# Substitutions in a minibinder against a phage gp6-like head-tail connector protein

The target was a phage gp6-like head-tail connector protein.

Target sequence: MIALELAKLHARIDGDEEDTLLQLLLDGAVEHCRAYLNCPLYADEQEQVAGEAAGDTEGVVLNKDIQTAILLTFSWRYAHREDTAERPLAADRLLDKYRKRPGV

Starting binder sequence: SLKREIEDYLEYVKRERRENTRPVVSKKLDQAINLAKDILKEIKDVLAAGDEDMGKKKRKVQRKLDILMIAVKWFLQ

Modelled complex:
């Protein structure tokens, strides 16, 4: 979904000795943002078509806002090892307009 | 100690792997087990070398463990 090399450039990570760990962290950042969105997250429109045919009617296609939120989440975790703050508020603000909220 | 913490974490991830049969999660746990084994080998090498920069090297190993623990936490949720 997001290229590891893009995430590494965003976080200013040199070398490749941590790549497998970083890929796991990136996968977690994607899933964290997807969980916040509360809907399926598609990599592209082709995936969206397939997902909607399978019954997932409220998903969203990856766009620059969601990509930036994922990158912020990834970079924050890599640079800050504090367990007291889970992700930057800027990431939440980027996701909010795509977020599915429980109905009332 | 850091070595002991890594050993305990490796056993924790192995237990979670045995108890989890869903394909996506179990694949990620297999990757995590291999990474935990690599981190354990790294700390053993750092301790065996005993260099004056051991403290810096230990902090790098701790960071790798922290990243792994965060990643696994998200997949188990």
């Amino acid at each position: 979904m997001i290229a590891l090399e893009l995430a590494k450039l965003h976080a200013r990570i040199d070398g490749d000795e941590e790549d497998t760990l970083l890929q796991l962290l990136l996968d977690g950042a994607v899933e964290h943002c997807r969980a916040y969105l509360n809907c399926p997250l598609y990599a592209d429109e082709q995936e969206q078509v397939a997902g909607e045919a399978a019954g997932d009617t409220e998903g969203v296609v990856l766009n620059k806002d969601i990509q930036t939120a994922i990158l912020l989440t990834f970079s924050w975790r890599y640079a800050h090892r504090e367990d007291t703050a889970e992700r930057p508020l800027a990431a939440d603000r980027l996701l909010d307009k795509y977020r599915k909220r429980p109905g009332v | 100690s850091l070595k002991r913490e890594i050993e305990d974490y490796l056993e924790y991830v192995k237990r979670e792997r045995r108890e989890n049969t869903r394909p996506v999660v179990s694949k990620k746990l297999d990757q995590a087990i291999n990474l935990a084994k690599d981190i354990l080998k790294e700390i053993k090498d750092v301790l065996a070398a005993g260099d004056e920069d051991m403290g810096k090297k230990k902090r790098k190993v701790q960071r790798k463990l922290d990243i792994l623990m965060i990643a696994v936490k998200w997949f188990l949720q």

All structures and effects on binding were predicted computationally, not measured.

## Design 1: L68Y

L68Y replaced a leucine in binder helix 3 that rested against target L21. The substitution was predicted to compromise binding relative to the starting binder, which remained the reference. The variant could not be placed reliably on the target, so contacts offered no explanation.

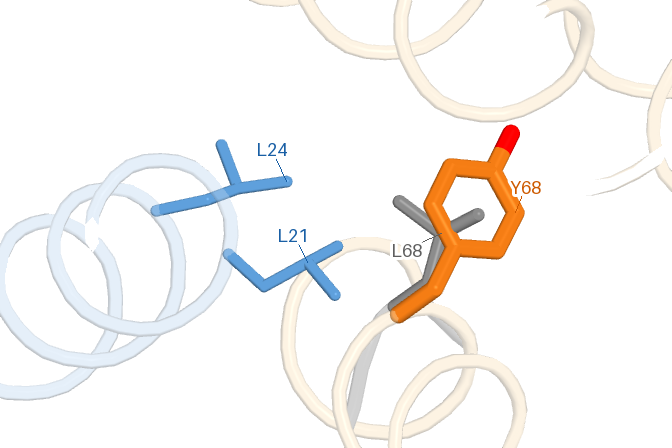
L68Y beside target L21 and L24, with the old side chain in gray, the new one in orange and target residues in blue. In every panel, a dashed line is a polar contact in that particular model; the description keeps to bonds found in a majority of the models.

## Design 2: W74L

W74L replaced a helix 3 tryptophan that lay against target G28, H32 and R77. With leucine installed, the design was predicted to be a far superior binder and became the reference. Leucine kept the same partners, while binder K28 gained packing against target L24 and D27, and binder F75 reached target E31. The smaller hydrophobic side chain probably let the helices settle together better.

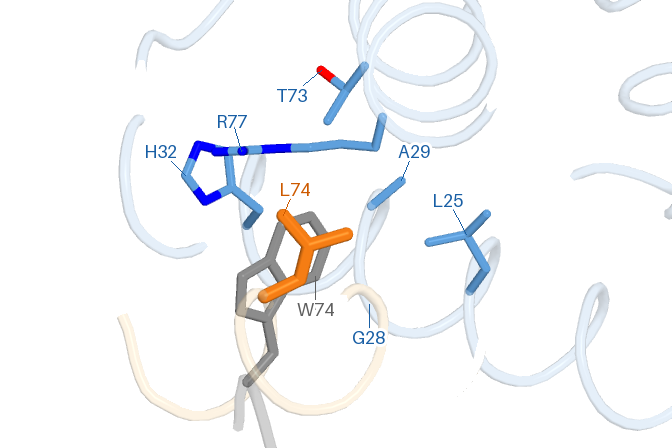
W74L with target L25, G28, A29, H32, T73 and R77.

## Design 3: Q77M

Q77M changed the binder's terminal loop residue, which grazed target H32. Computed affinity hardly moved, and the reference was kept. Methionine made fuller contact with that histidine, apparently to little benefit.

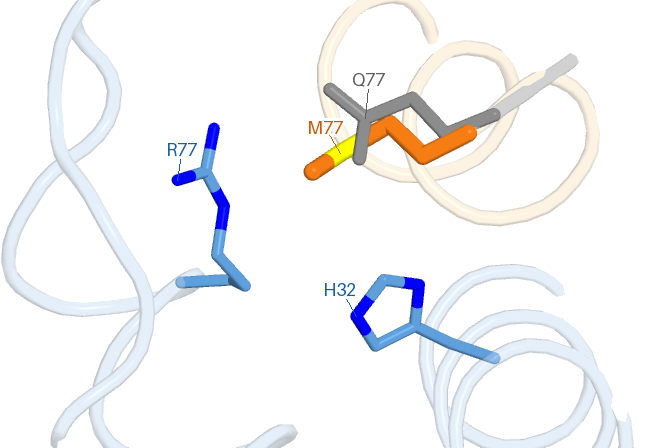
Q77M near target H32 and R77.

## Design 4: Q31D

Q31D replaced a helix 2 glutamine in marginal contact with target L24. The variant kept roughly the same predicted affinity and was not adopted. Aspartate had no stable partner on the target, suggesting a peripheral position. A new salt bridge between binder K73 and target D83 brought no net gain.

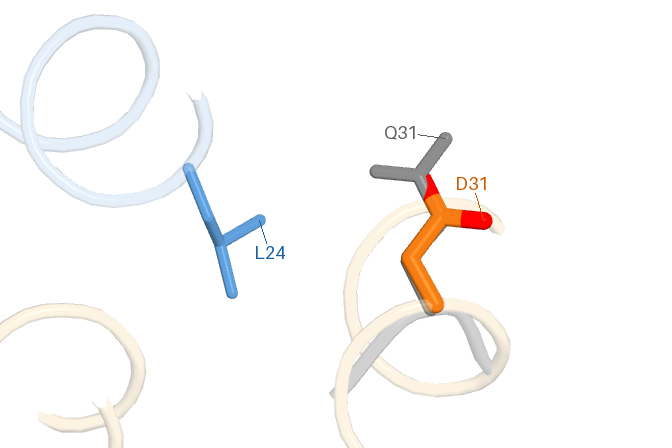
Q31D beside target L24.

## Design 5: L35A and K73W

L35A shortened a helix 2 leucine that contacted target T20 and L21, while K73W replaced a helix 3 lysine that brushed target T84 and A85. The design was predicted to underperform the reference and was set aside. Alanine only skimmed target L21 and L24, tryptophan lay against target R77, and binder K28 and F75 lost their packing on target L24. Reduced hydrophobic coverage was a plausible cause, but neither substitution was tested alone.

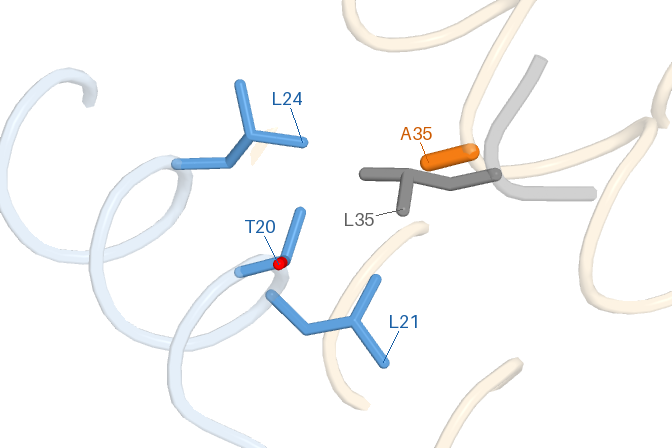
L35A with target T20, L21 and L24.

## Design 6: A71V

A71V enlarged a helix 3 alanine seated against target L24 and L25. In the predictions, this severely compromised binding, so alanine stayed. Valine touched the same leucines, but the binder shifted, and its K28 lost both its packing and its salt bridge to target D27. The site probably had too little room for a branched side chain.

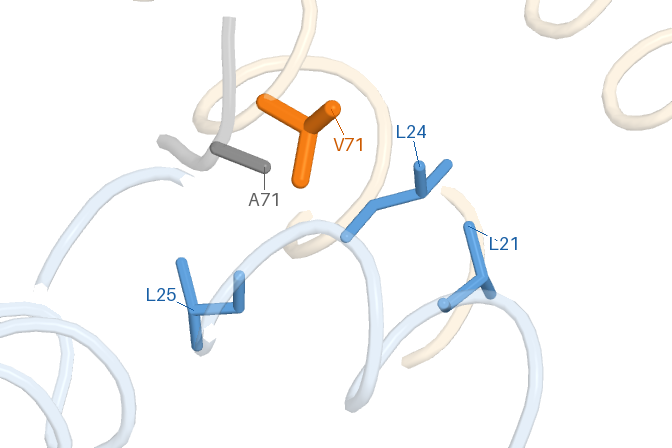
A71V facing target L21, L24 and L25.

## Design 7: A71W and F75S

A71W replaced the same alanine against target L24 and L25, and F75S removed a helix 3 ring that covered target L24, D27, G28 and E31. With both installed, the design was predicted to be a far inferior binder and was dropped. No reliable binding arrangement emerged. Crowding at binder position 71, lost packing at 75, or both could have been responsible.

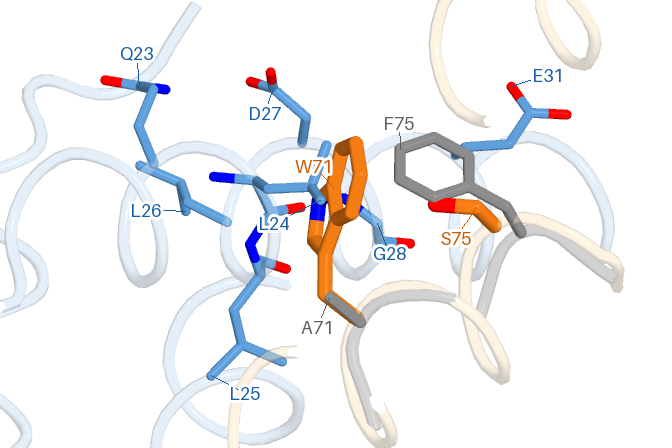
A71W and F75S overlaid on the reference pose, with target Q23, L24, L25, L26, D27, G28 and E31.

## Design 8: K64R

K64R exchanged a helix 3 lysine that leaned on target L21. Modelled affinity stayed about level, and lysine was retained. Arginine preserved that contact and added packing and a salt bridge with target E18. Such ion pairs often yield little when water competes for both charges, as may have happened here.

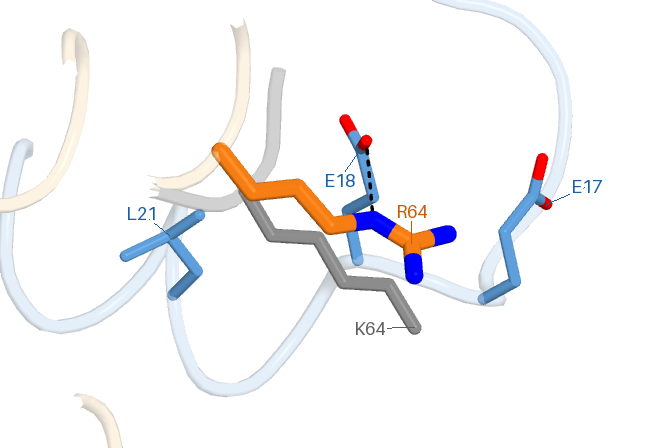
K64R near target E17, E18 and L21.

## Design 9: F75T

F75T replaced the phenylalanine spanning target L24, D27, G28 and E31. The variant suffered a large loss of predicted affinity and was discarded. Threonine made no lasting target contact, the pose shifted, and binder R63 lost its salt bridge to target E18. The short, polar side chain seemed unable to cover this surface.

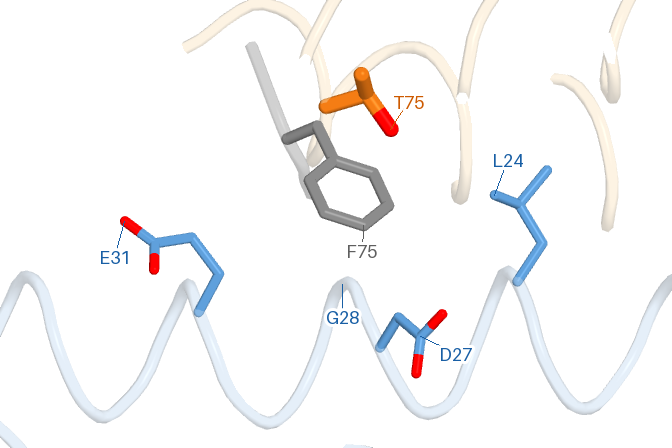
F75T with target L24, D27, G28 and E31.

## Design 10: K73D

K73D reversed the charge of the helix 3 lysine that lightly touched target T84 and A85. The design was predicted to outbind the reference and replaced it. Aspartate formed a salt bridge with target R77, although binder R63 lost its packing against target Y78. Swapping a positive charge for a negative one near the target arginine likely explained the gain.

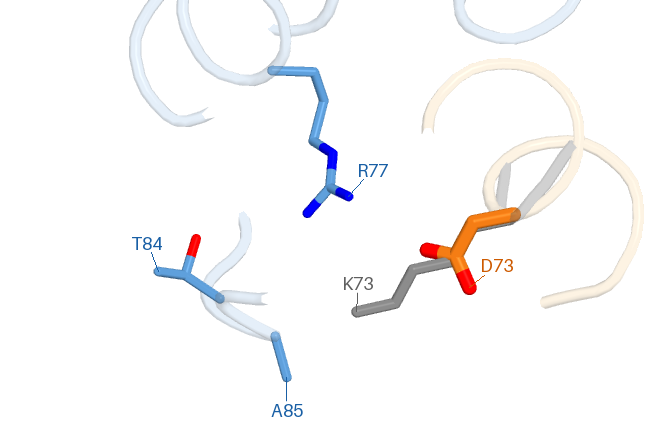
K73D with target R77, T84 and A85.

## Design 11: V25I

V25I lengthened a helix 2 valine that had no consistent target contact. The substitution appeared neutral in the predictions and was not carried forward. Isoleucine reached target E31, but a charged partner probably offered little hydrophobic benefit.

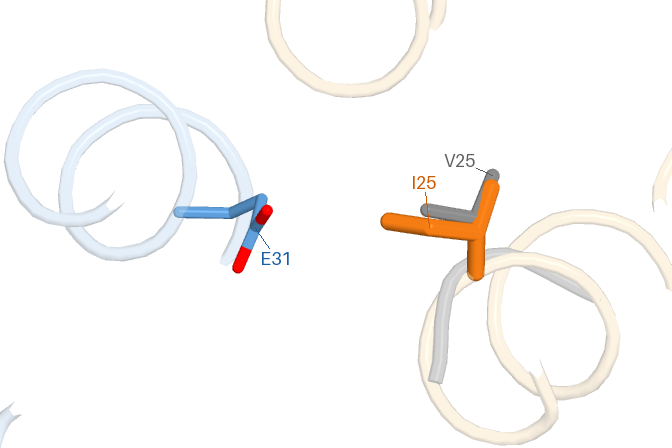
V25I beside target E31.

## Design 12: K64R

K64R again replaced the lysine touching target L21, now in a binder carrying D73. The design was predicted to be an essentially equivalent binder, leaving the reference unchanged. As before, arginine kept the leucine contact and paired with target E18, suggesting that this bridge added little in either background.

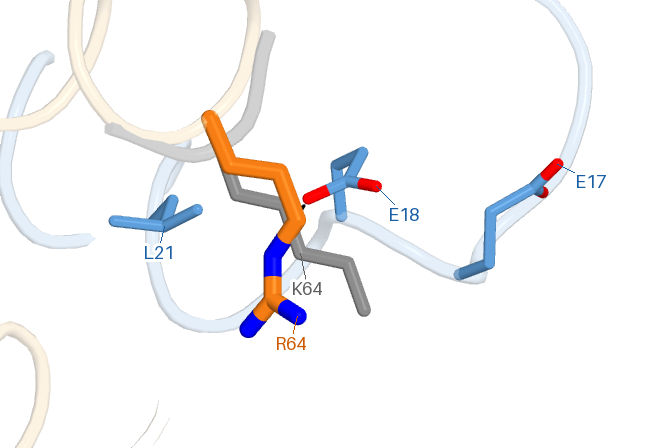
K64R with target E17, E18 and L21.

## Design 13: F75R

F75R put a positive charge in place of the ring lying across target L24, D27, G28 and E31. Predicted affinity moved sharply downward, and the reference stood. No dependable pose was obtained. The nearby target acids apparently could not compensate for the loss of a hydrophobic side chain.

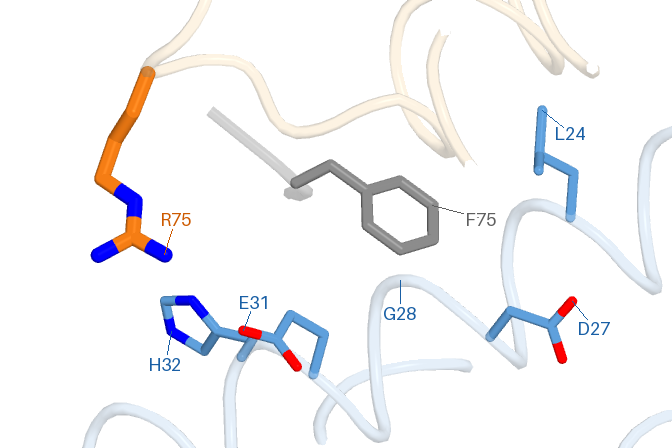
F75R overlaid on the reference pose, with target L24, D27, G28, E31 and H32.

## Design 14: R63Q and F75E

R63Q replaced a helix 3 arginine that formed a salt bridge with target E18, hydrogen-bonded to target Y78 and sat near the like charge of target R81. F75E replaced the ring over target L24, D27, G28 and E31. The variant lost much of its predicted affinity and was rejected, and its position on the target was uncertain. Repulsion between glutamate and the target acids was plausible, but could not be separated from the loss of the arginine's bonds.

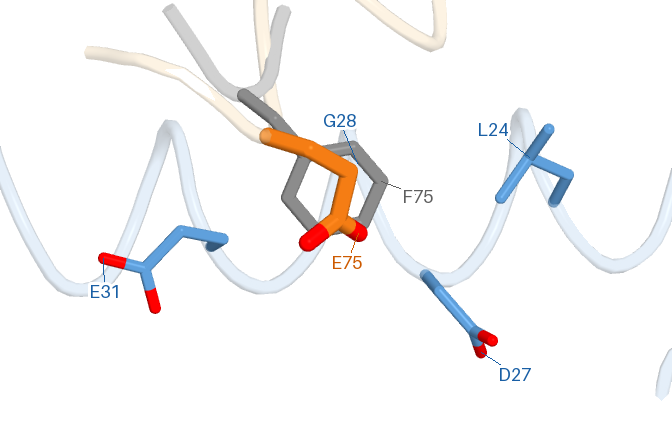
F75E near target L24, D27, G28 and E31.

## Design 15: F75L

F75L exchanged the same phenylalanine, still against target L24, D27, G28 and E31, for leucine. The binder was expected to outbind the reference and took its place. Leucine contacted only target L24 and G28. Binder L74 gained contact with target T73, while binder I67 lost target E18 and L22. Unlike the polar and charged replacements, leucine probably preserved the useful nonpolar packing, while staying clear of the acids that the ring had covered.

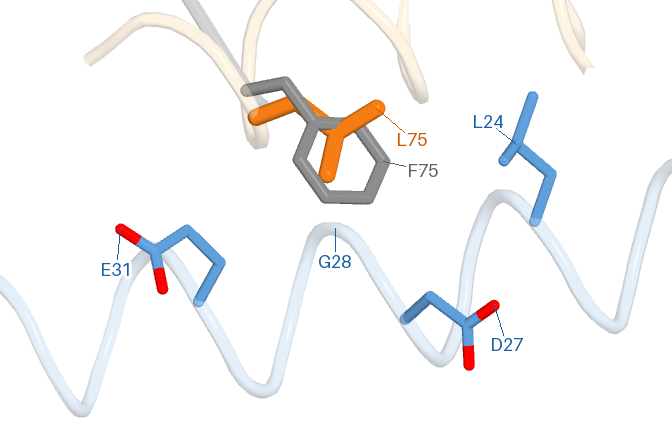
F75L facing target L24, D27, G28 and E31.

## Design 16: L74Q

L74Q replaced the helix 3 leucine nestled among target G28, A29, H32, T73 and R77. The calculations indicated greatly compromised binding, so leucine was kept. Glutamine hydrogen-bonded to target R77 but packed only against that residue and G28, and binder R22 lost its salt bridge to target E31. The hydrogen bond apparently did not repay the lost hydrophobic fit.

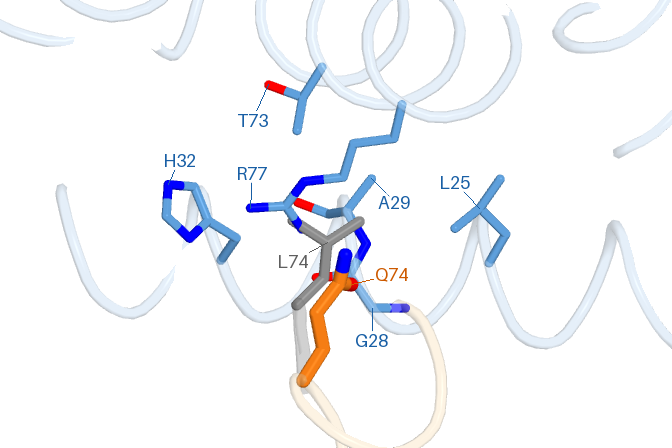
L74Q with target L25, G28, A29, H32, T73 and R77.

## Design 17: I70A and Q77N

I70A trimmed a helix 3 isoleucine touching target L25, R77 and R81, and Q77N shortened the terminal glutamine, which by then rested on target A35. With both installed, the design was predicted to be a superior binder and became the reference. Alanine retained only target R81, asparagine grazed target H32, and binder I67 regained target L22. These contacts did not clearly explain the gain, and neither substitution could be credited alone.

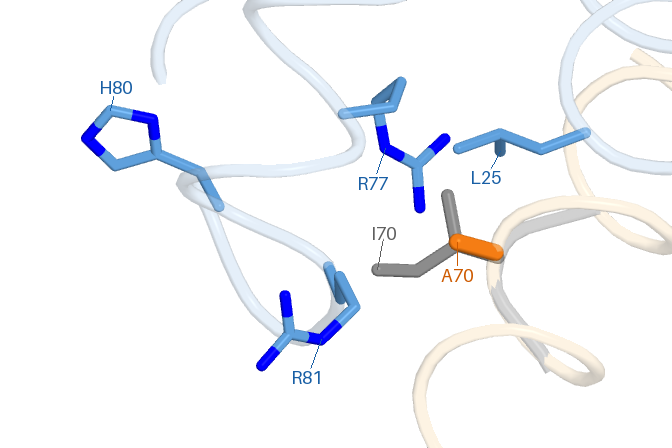
I70A near target L25, R77, H80 and R81.

## Design 18: I67M

I67M replaced a helix 3 isoleucine set against target L21, L22 and R81. Computed affinity was essentially unmoved, and isoleucine stayed. Methionine kept both leucine contacts and traded target R81 for Y78, while binder R63 and L75 lost packing on target E18 and L24, respectively. These changes may have offset one another.

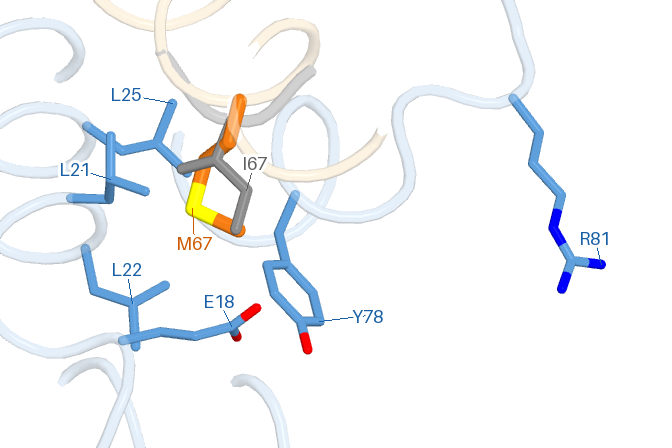
I67M with target E18, L21, L22, L25, Y78 and R81.

## Final design and target preferences

Design 17 ranked best overall. It carried I70A, K73D, W74L, F75L and Q77N, and was predicted to bind far better than the starting binder, with a confidently modelled interface.

Final binder sequence: SLKREIEDYLEYVKRERRENTRPVVSKKLDQAINLAKDILKEIKDVLAAGDEDMGKKKRKVQRKLDILMAAVDLLLN

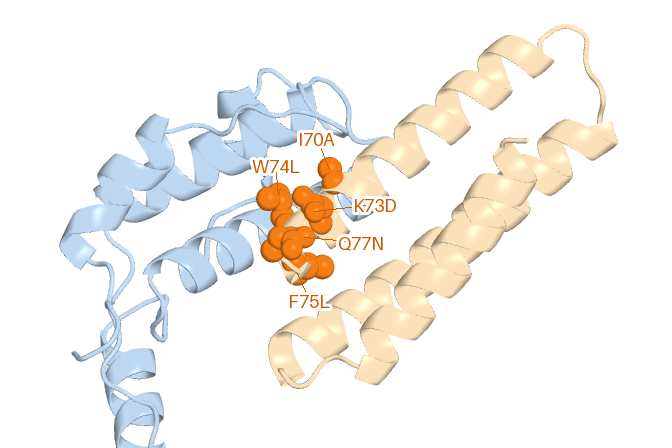
The final complex, with the target in pale blue, the binder in pale orange and side chains that differ from the start as orange spheres.

The predictions favored a compact hydrophobic face on binder helix 3: alanine at 71 against target L24 and L25, leucine at 74 among target G28, H32 and R77, and leucine at 75 over target L24 and G28. Binder L35, I67 and L68 covered target L21, with methionine tolerated at 67. Beside this core, aspartate at binder position 73 was preferred opposite target R77, whereas added contacts from binder positions 25, 64 and 77 made little difference. I70A and Q77N were supported only as a pair.

The predictions argued against enlarging binder A71, placing tyrosine at 68, keeping aromatic rings at 74 or 75, and especially replacing the hydrophobic side chains at those two positions with polar or charged ones.